The target is a DUF4160 domain-containing protein from Cytophagaceae.

Target sequence: MPTIFRKQGWRVFFYSNEGNEQMHIHAIKGETEVKYWISQKLNMISYANSFNLKPMQQREIEELLIEQLPRIIKTWNNYFNFYQ

Starting antibody Fv, numbered sequentially along each chain: VH: EVQLVESGAEVKKPGASVKVSCKASGYTSKDSAAHWVRQAPGQRLEWMGWIMDRSGYIKYSQKFQDRVTITRDTSASTAYMELSSLRSEDTAIYYCARVDPKTRKRGGGDYMSGELYWGQGTLVTVSS VL: QSALTQPASVSGSPGQSITISCTGTSSDSGSIAFVSWFQQHPGKAPKLMLYDNSYRLSGVSSRFSGSKSGNTASLTISGLQAEDEADYYCSSFASNLGYVFGGGTKLTVL

A model of the two together, with the target as the first chain:
């Protein structure tokens, strides 16, 4: 489970065996889990699902994901893309 | 099909403010975001900032951050851009552009999707 | 503050290939530059043609191709046609600056 970054108690990562799926991330903080799809085309995130996610936490993680979006895209592509 | 309809052309005096609206006429997801981009006559595109619908996250261009306010009303599918302390060089067409990252449901195949929509542009003229 | 530099104009004859460059003077946090290309005909809103340096949108002719080498992205239009005459903008997303547009390139088809 490659970690992309850790910030504000969040660990943002992806599973190494999901490279055939649309670009996405998983984020965990304590007992909270959330998944977001990543659009390279639009430089955007899209909510997928969560467990125990509160509204204030969702705002927090969305802001972090947007701020780190270039790093997320780079890390995913470097890990799964053989022809970089 | 989604269409973005911007508010009508405006004529302003220096020092005034203008607020341009951008309404989506079709469905957009809660993950949609609105960008504001302007273009003075014969000039390049300038990105002013954006707002995400779900969180209300806003990022402003450094050039405009002291004078621009971007807001949204998600219940009306409308974004707003207000530019204050207008100068003659603010004469431009103001575009909204909306990105809506859509995904297919699991089981139907996950793939890249989403659309970028543009408004028709709003001419703002600043003259004494 | 990052800037994207484009030539002010380029020209070509029908059937030729032309290349428009987009050179950055800074990098995003995390060292990825992913460049989008927009086409704008007079009096119309811009149209996204390519994203992430080289990916074409559905409905965009394969005559349009993109690449990136180092700090320079390139848009190449092969088999030049009259309708390709337009302004072309590169743009990039920078985490600390938001979106940045290049100065635009006027393509003239002679």
């Amino acid at each position: 489970m490659p970690t992309i970054f850790r910030k504000q108690g969040w660990r943002v990562f992806f599973y190494s065996n999901e490279g055939n799926e649309q670009m996405h991330i998983h984020a965990i903080k304590g007992e909270t889990e959330v998944k977001y799809w990543i659009s390279q085309k639009l430089n955007m995130i899209s909510y997928a699902n969560s467990f125990n996610l509160k509204p204030m936490q969702q705002r927090e993680i969305e802001e972090l994901l947007i701020e780190q979006l270039p790093r997320i895209i780079k890390t995913w592509n470097n890990y799964f893309n053989f022809y970089q | 099909e989604v269409q973005l309809v911007e508010s009508g052309a405006e004529v302003k005096k220096p020092g005034a403010s203008v607020k341009v609206s951008c309404k989506a006429s079709g469905y957009t997801s809660k993950d949609s975001a609105a960008h504001w981009v302007r273009q003075a006559p014969g000039q390049r595109l300038e990105w002013m900032g954006w707002i995400m619908d779900r969180s209300g996250y806003i990022k402003y261009s450094q050039k405009f951050q002291d004078r621009v306010t971007i807001t949204r009303d998600t219940s009306a599918s409308t974004a707003y851009m207000e530019l204050s302390s207008l100068r003659s060089e603010d004469t431009a067409i103001y575009y909204c552009a909306r990105v809506d990252p859509k995904t297919r449901k699991r089981g139907g195949g996950d793939y890249m999707s989403g659309e970028l929509y543009w408004g028709q542009g709003t001419l703002v003229t600043v003259s004494s | 503050q990052s800037a994207l530099t484009q030539p002010a104009s380029v020209s070509g004859s029908p059937g030729q290939s032309i290349t428009i460059s987009c050179t950055g003077t800074s990098s995003d946090s995390g060292s990825i530059a992913f460049v989008s290309w927009f086409q704008q005909h007079p009096g119309k809103a811009p149209k996204l043609m390519l994203y992430d340096n080289s990916y074409r949108l559905s409905g965009v002719s394969s005559r349009f191709s993109g690449s990136k080498s180092g700090n320079t992205a390139s848009l190449t239009i092969s088999g030049l046609q009259a309708e390709d005459e337009a302004d072309y903008y590169c743009s990039s997303f920078a985490s600390n600056l938001g979106y940045v547009f290049g100065g635009g390139t006027k393509l003239t088809v002679l």

All structures and binding outcomes here are computed predictions, with no laboratory measurement behind them.

## Variant 1: VH G114D and VL Y99N

VH Gly114, in CDR-H3, hydrogen-bonds through its backbone to the target's Lys41, while VL Tyr99, in CDR-L3, rests against the target's Asn43. (Residues without a chain label belong to the target.) With both swaps, predicted binding is much stronger, and this variant becomes the parent sequence.

VH Asp114 keeps the backbone bond and adds a salt bridge to Lys41 and a hydrogen bond to Ser39. VL Asn99 hydrogen-bonds to the side chain and backbone of Asn43. The pose shifts, bringing VH His35 onto Leu42 and Met44 but costing VH Asp31 its bonds to Ser46 and Tyr47. Better polar pairing probably explains the gain, though neither swap can be credited alone.

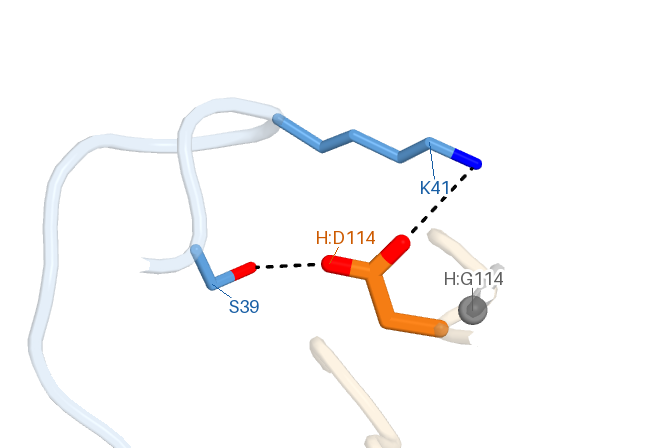
VH G114D beside Ser39 and Lys41, with the old residue in gray, the new one in orange and the target's residues in blue. Dashes in these pictures mark polar contacts in a single prediction; only those that persist from model to model count as bonds in the text.

## Variant 2: VH Y57G and VL F93T

VH Tyr57, in CDR-H2, lies against helical residues Glu62, Glu63 and Ile66, and VL Phe93 covers Asn43, Leu69 and Pro70. The pair is predicted to be highly deleterious. No reliable complex emerges, plausibly because removing both rings sacrifices broad packing surfaces.

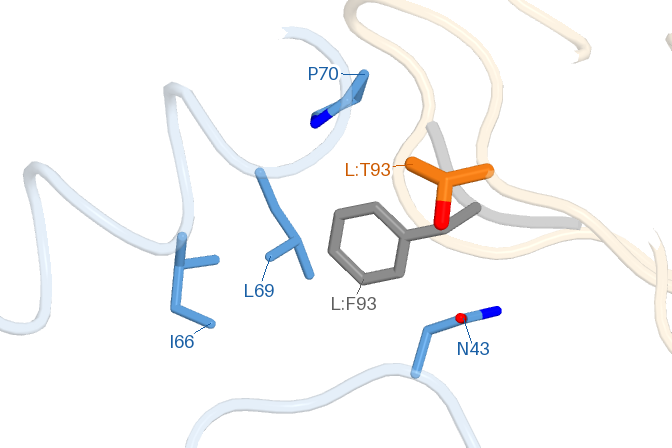
VL F93T with Asn43, Ile66, Leu69 and Pro70.

## Variant 3: VH Y57R and VL S54Y

Arginine replaces the VH Tyr57 ring on Glu62, Glu63 and Ile66, while VL Ser54 has no lasting target contact. This variant is predicted to bind far worse.

VH Arg57 forms salt bridges with both glutamates, but leaves Ile66 and sits near the like-charged Arg59. VL Tyr54 remains unengaged. Charge pairing apparently cannot make up for the repulsion and lost packing.

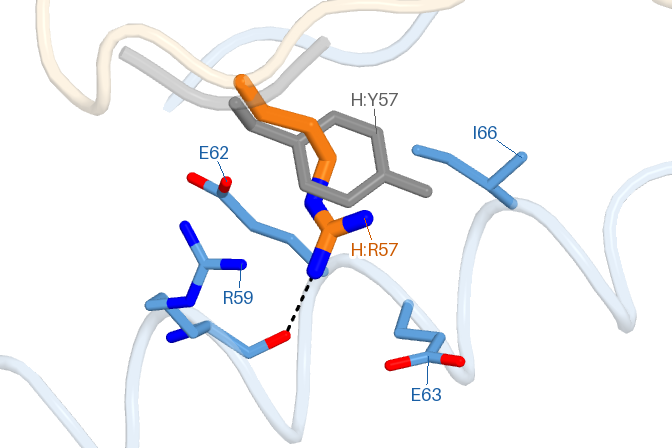
VH Y57R among Arg59, Glu62, Glu63 and Ile66.

## Variant 4: VH V99S and VL S54M

VH Val99 sits against Met44, whereas VL Ser54 is free of the target. The variant underperforms badly in silico. VH Ser99 makes no stable contact, VH Ala33 also loses Met44, and VL Met54 only grazes Gln84. A small polar side chain is probably a poor neighbour for the nonpolar Met44.

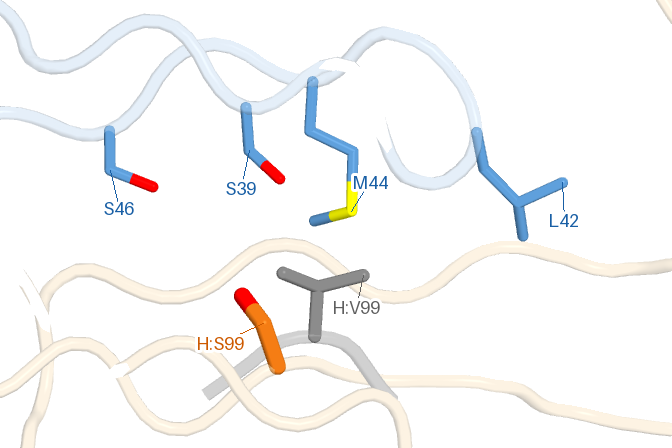
VH V99S near Ser39, Leu42, Met44 and Ser46.

## Variant 5: VH S55P and VL A33K

VH Ser55 touches Gln58 and hydrogen-bonds to Glu62, and VL Ala33 meets Lys74. These swaps are predicted to be very harmful, leaving the binding mode uncertain. Proline lacks the hydroxyl and constrains the loop, while the new lysine may repel Lys74; either could be responsible.

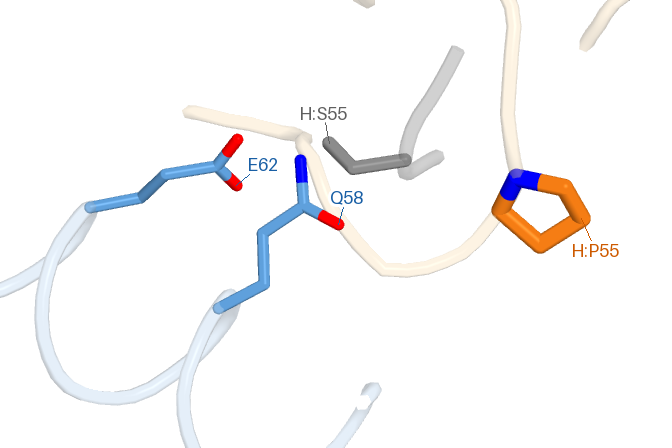
VH S55P beside Gln58 and Glu62.

## Variant 6: VH S55A and VL S54G

Here VH Ser55, the partner of Gln58 and Glu62, loses its hydroxyl, and the noncontacting VL Ser54 loses its side chain. Predicted binding is much weaker. VH Ala55 still touches Gln58 but cannot bond to Glu62, which suggests that the hydroxyl matters. VL Gly54 makes no contact, although it could loosen its loop.

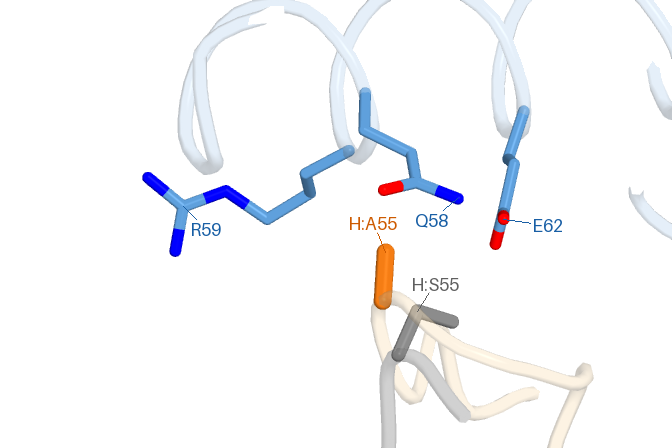
VH S55A with Gln58, Arg59 and Glu62.

## Variant 7: VH L116F and VL Y51V

VH Leu116 contacts Lys41 and Leu42, and the framework residue VL Tyr51 leans on Gln40 and Lys41. The combination is predicted to bind much worse, with no dependable pose. Phenylalanine may crowd this target loop from one side, while valine may fall short on the other.

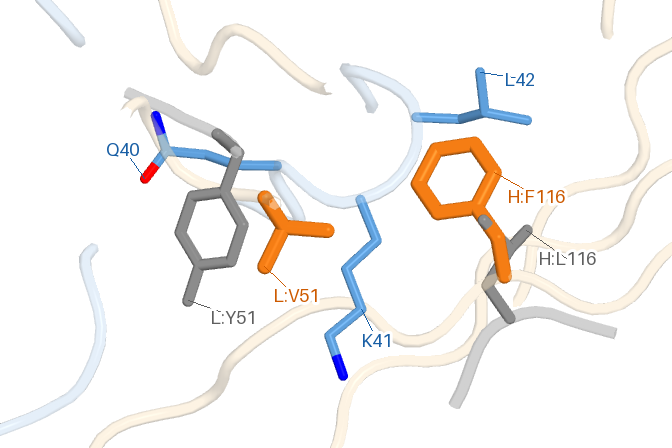
VL Y51V and VH L116F around Gln40, Lys41 and Leu42.

## Variant 8: VH Y57I and VL N99G

VH Tyr57 spans Glu62, Glu63 and Ile66, while VL Asn99 hydrogen-bonds to Asn43. In silico, the variant underperforms by a wide margin and yields no trustworthy structure. Isoleucine is hydrophobic but lacks the ring's flat reach, and glycine cannot supply asparagine's side-chain bonds, so both sites may suffer.

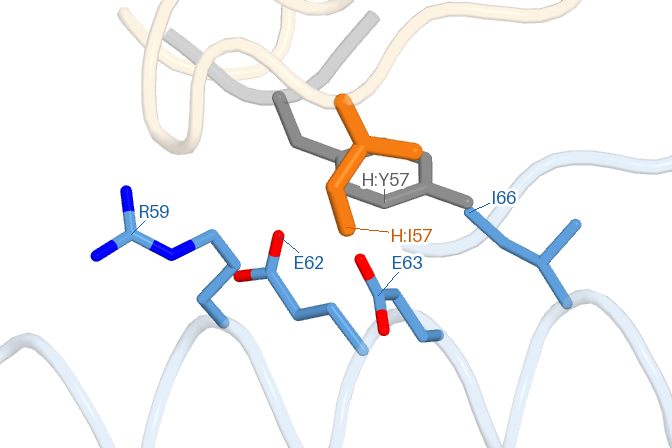
VH Y57I near Arg59, Glu62, Glu63 and Ile66.

## Variant 9: VH Y111F and VH D114K

VH Tyr111 brushes Gln22 and Trp37, and VH Asp114 engages Ser39 and Lys41. Together the swaps are predicted to be strongly deleterious, and the pose is unresolved. Placing a positive charge where aspartate paired with Lys41 seems a likelier cause than losing the tyrosine hydroxyl.

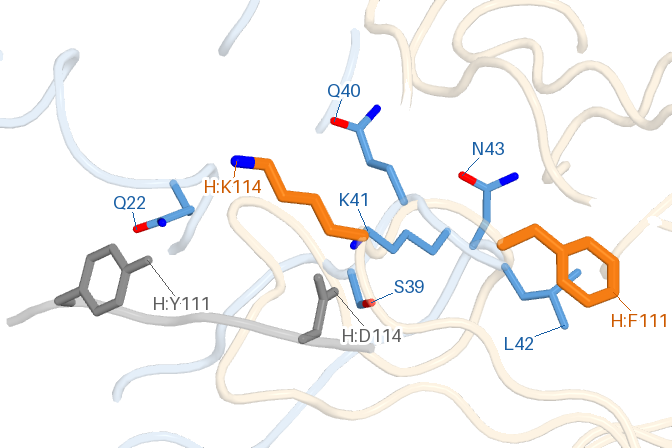
VH D114K and VH Y111F with Gln22 and the target segment from Ser39 to Asn43.

## Variant 10: VH Y57D and VL F34L

VH Tyr57 covers Glu62, Glu63 and Ile66, and VL Phe34, in CDR-L1, rests on Pro70 and Ile73. Predicted binding is far weaker, with no well-defined complex. Aspartate would face the glutamates with a like charge, and leucine may cover the helix less fully than phenylalanine.

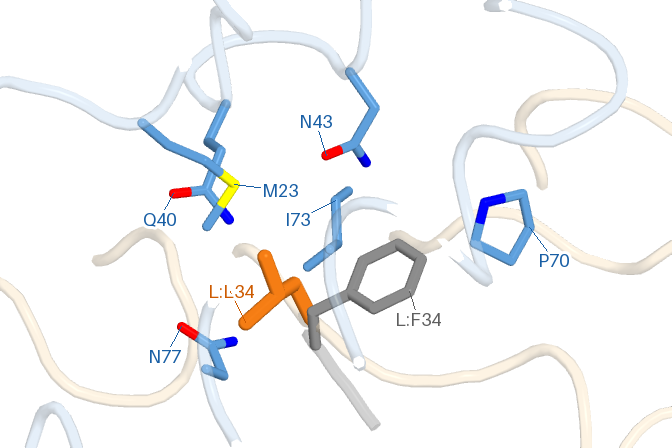
VL F34L near Gln40, Asn43, Pro70, Ile73 and Asn77.

## Variant 11: VL Y51R and VL F93W

VL Tyr51 adjoins Gln40 and Lys41, while VL Phe93 fits against Asn43, Leu69 and Pro70. This pair is predicted to be severely harmful, and the antibody cannot be placed reliably. Arginine may repel Lys41, and tryptophan may be too bulky for its site.

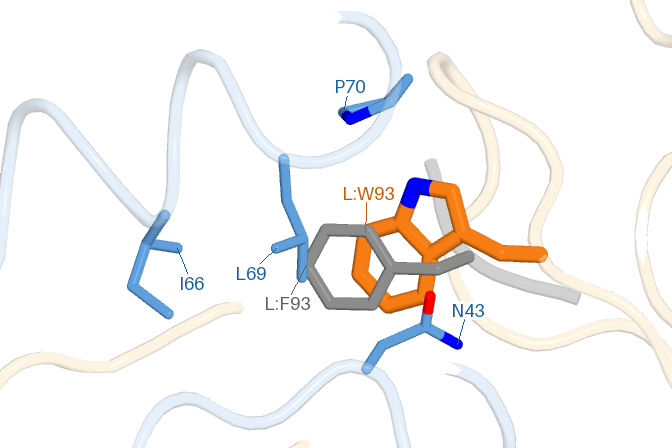
VL F93W with Asn43, Ile66, Leu69 and Pro70.

## Variant 12: VH M112V and VL F34N

VH Met112 touches Gln22 and Trp37 and bonds to Gln22 through its backbone, while VL Phe34 covers Pro70 and Ile73. The variant is predicted to bind worse. VH Val112 retains only Trp37, and VL Asn34 only Ile73, so the shorter side chains seem to thin the interface at both sites.

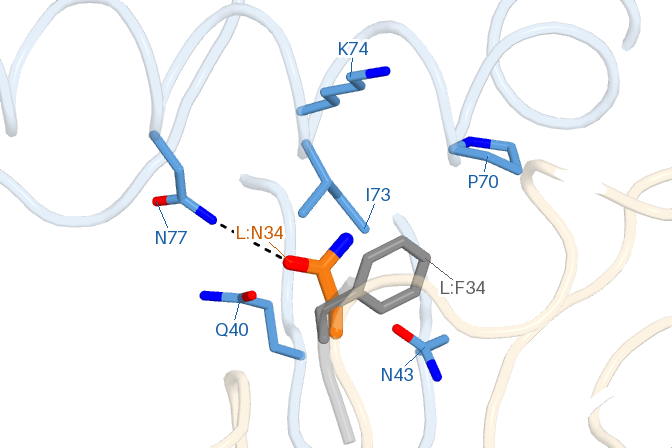
VL F34N near Asn43, Pro70, Ile73 and Lys74.

## Variant 13: VH V99L and VH D114E

Both VH Val99, on Met44, and VH Asp114, bonded to Ser39 and Lys41, grow by a carbon. The change is predicted to be about neutral, and the parent sequence stays.

VH Leu99 reaches Ser39 as well as Met44. VH Glu114 preserves the hydrogen bonds but loses the salt bridge. Extra packing may offset that loss, or both swaps may matter little.

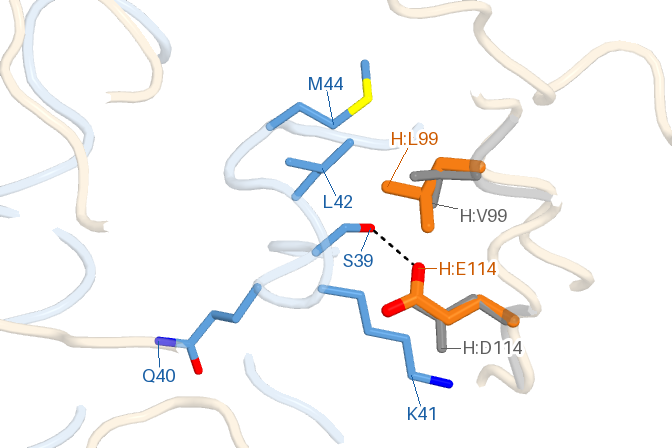
VH D114E and VH V99L with Ser39, Gln40, Lys41, Leu42 and Met44.

## Variant 14: VH R54D and VL S92N

VH Arg54 lies against Tyr47, and VL Ser92 just reaches Asn43. This variant underperforms heavily in silico. VH Asp54 merely skims Tyr47 and Gln58, VL Asn92 has no persistent contact, and VH Asp31 also leaves Tyr47. Arginine's long, flat-ended side chain probably suits the aromatic ring better than a short acid does.

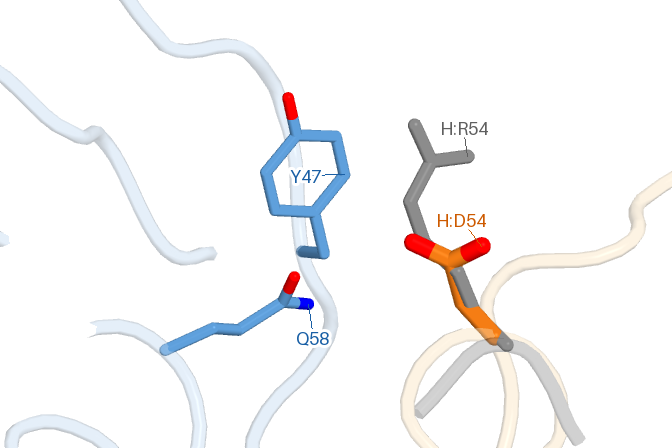
VH R54D beside Tyr47 and Gln58.

## Variant 15: VL S31N and VL S36R

VL Ser31 and VL Ser36 make only glancing contact with Lys74 and Gln40, respectively. Their replacement is predicted to be markedly deleterious. VL Asn31 is unengaged, VL Arg36 grazes Lys41, Leu42 and Asn43, and VH His35 loses Leu42. The large cation may disturb this loop, though such faint contacts do not settle the cause.

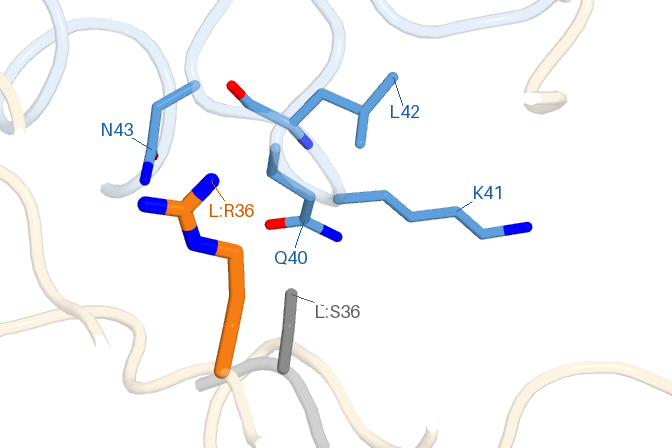
VL S36R with Gln40, Lys41, Leu42 and Asn43.

## Variant 16: VH V99L and VH K102P

VH Val99 contacts Met44, while VH Lys102, also in CDR-H3, has no regular target partner. The variant is predicted to bind better and becomes the parent sequence.

VH Leu99 touches Ser39 and Met44, VH Pro102 settles against Gln22 and Trp37, and VH Tyr111 gains packing with Glu21 and Trp37. In exchange, VH Thr103 leaves Trp37 and VH Asp110 loses its salt bridge to Lys35. Proline may stiffen the loop in a favorable shape, but neither swap is tested alone.

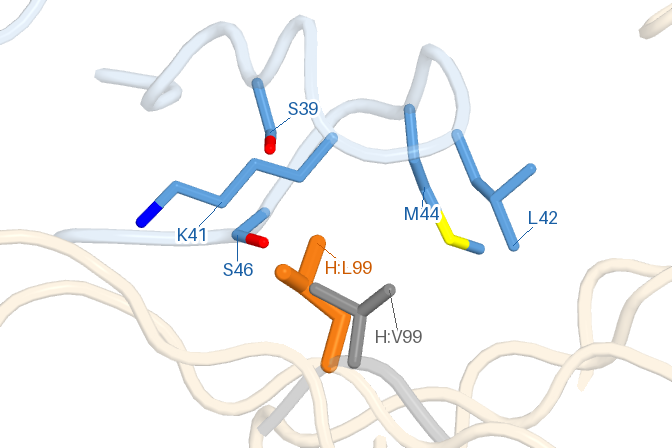
VH V99L near Ser39, Lys41, Leu42, Met44 and Ser46.

## Variant 17: VH D31L and VH P102F

VH Asp31, in CDR-H1, touches Tyr47, and VH Pro102 rests on Gln22 and Trp37. Predicted binding is substantially weaker. Neither new residue holds a target contact, and VH Tyr111 loses Glu21 and Trp37. Local shape appears to matter more here than added hydrophobic bulk.

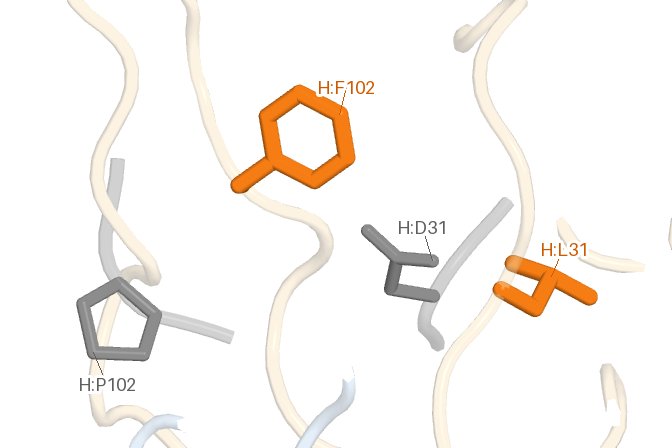
VH P102F and VH D31L, with no target residues drawn.

## What the predictions favor

Variant 16 is the best design overall, carrying VH V99L, VH K102P, VH G114D and VL Y99N. It is predicted to bind far better than the starting antibody, with a confidently modelled interface.

Final sequence: VH: EVQLVESGAEVKKPGASVKVSCKASGYTSKDSAAHWVRQAPGQRLEWMGWIMDRSGYIKYSQKFQDRVTITRDTSASTAYMELSSLRSEDTAIYYCARLDPPTRKRGGGDYMSDELYWGQGTLVTVSS VL: QSALTQPASVSGSPGQSITISCTGTSSDSGSIAFVSWFQQHPGKAPKLMLYDNSYRLSGVSSRFSGSKSGNTASLTISGLQAEDEADYYCSSFASNLGNVFGGGTKLTVL

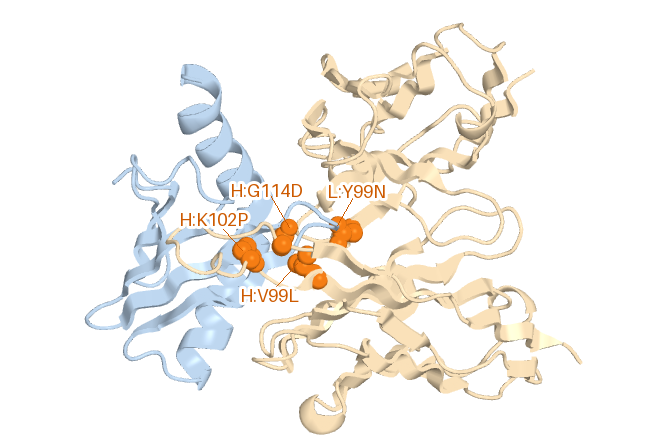
The final complex, with the target in pale blue, the binder in pale orange and side chains that differ from the start as orange spheres.

Because the swaps come in pairs, preferences at single positions are inferences. The target segment from Ser39 to Met44 appears central. The predictions favor an acid at VH 114 for Ser39 and Lys41, asparagine at VL 99 for Asn43, and valine or leucine at VH 99 for Met44. VH Leu116 and VL Tyr51 flank Lys41, while VH Pro102 suits Gln22 and Trp37.

Along the helices, the predictions favor retaining VH Tyr57 over Glu62, Glu63 and Ile66, VL Phe93 over Leu69 and Pro70, and VL Phe34 over Pro70 and Ile73. They also favor the VH Ser55 hydroxyl for Glu62 and VH Arg54 against Tyr47. They argue against positive charge near Lys41 or Lys74, acid facing the glutamates, and trading well-fitted aromatic rings for smaller, bulkier or charged side chains.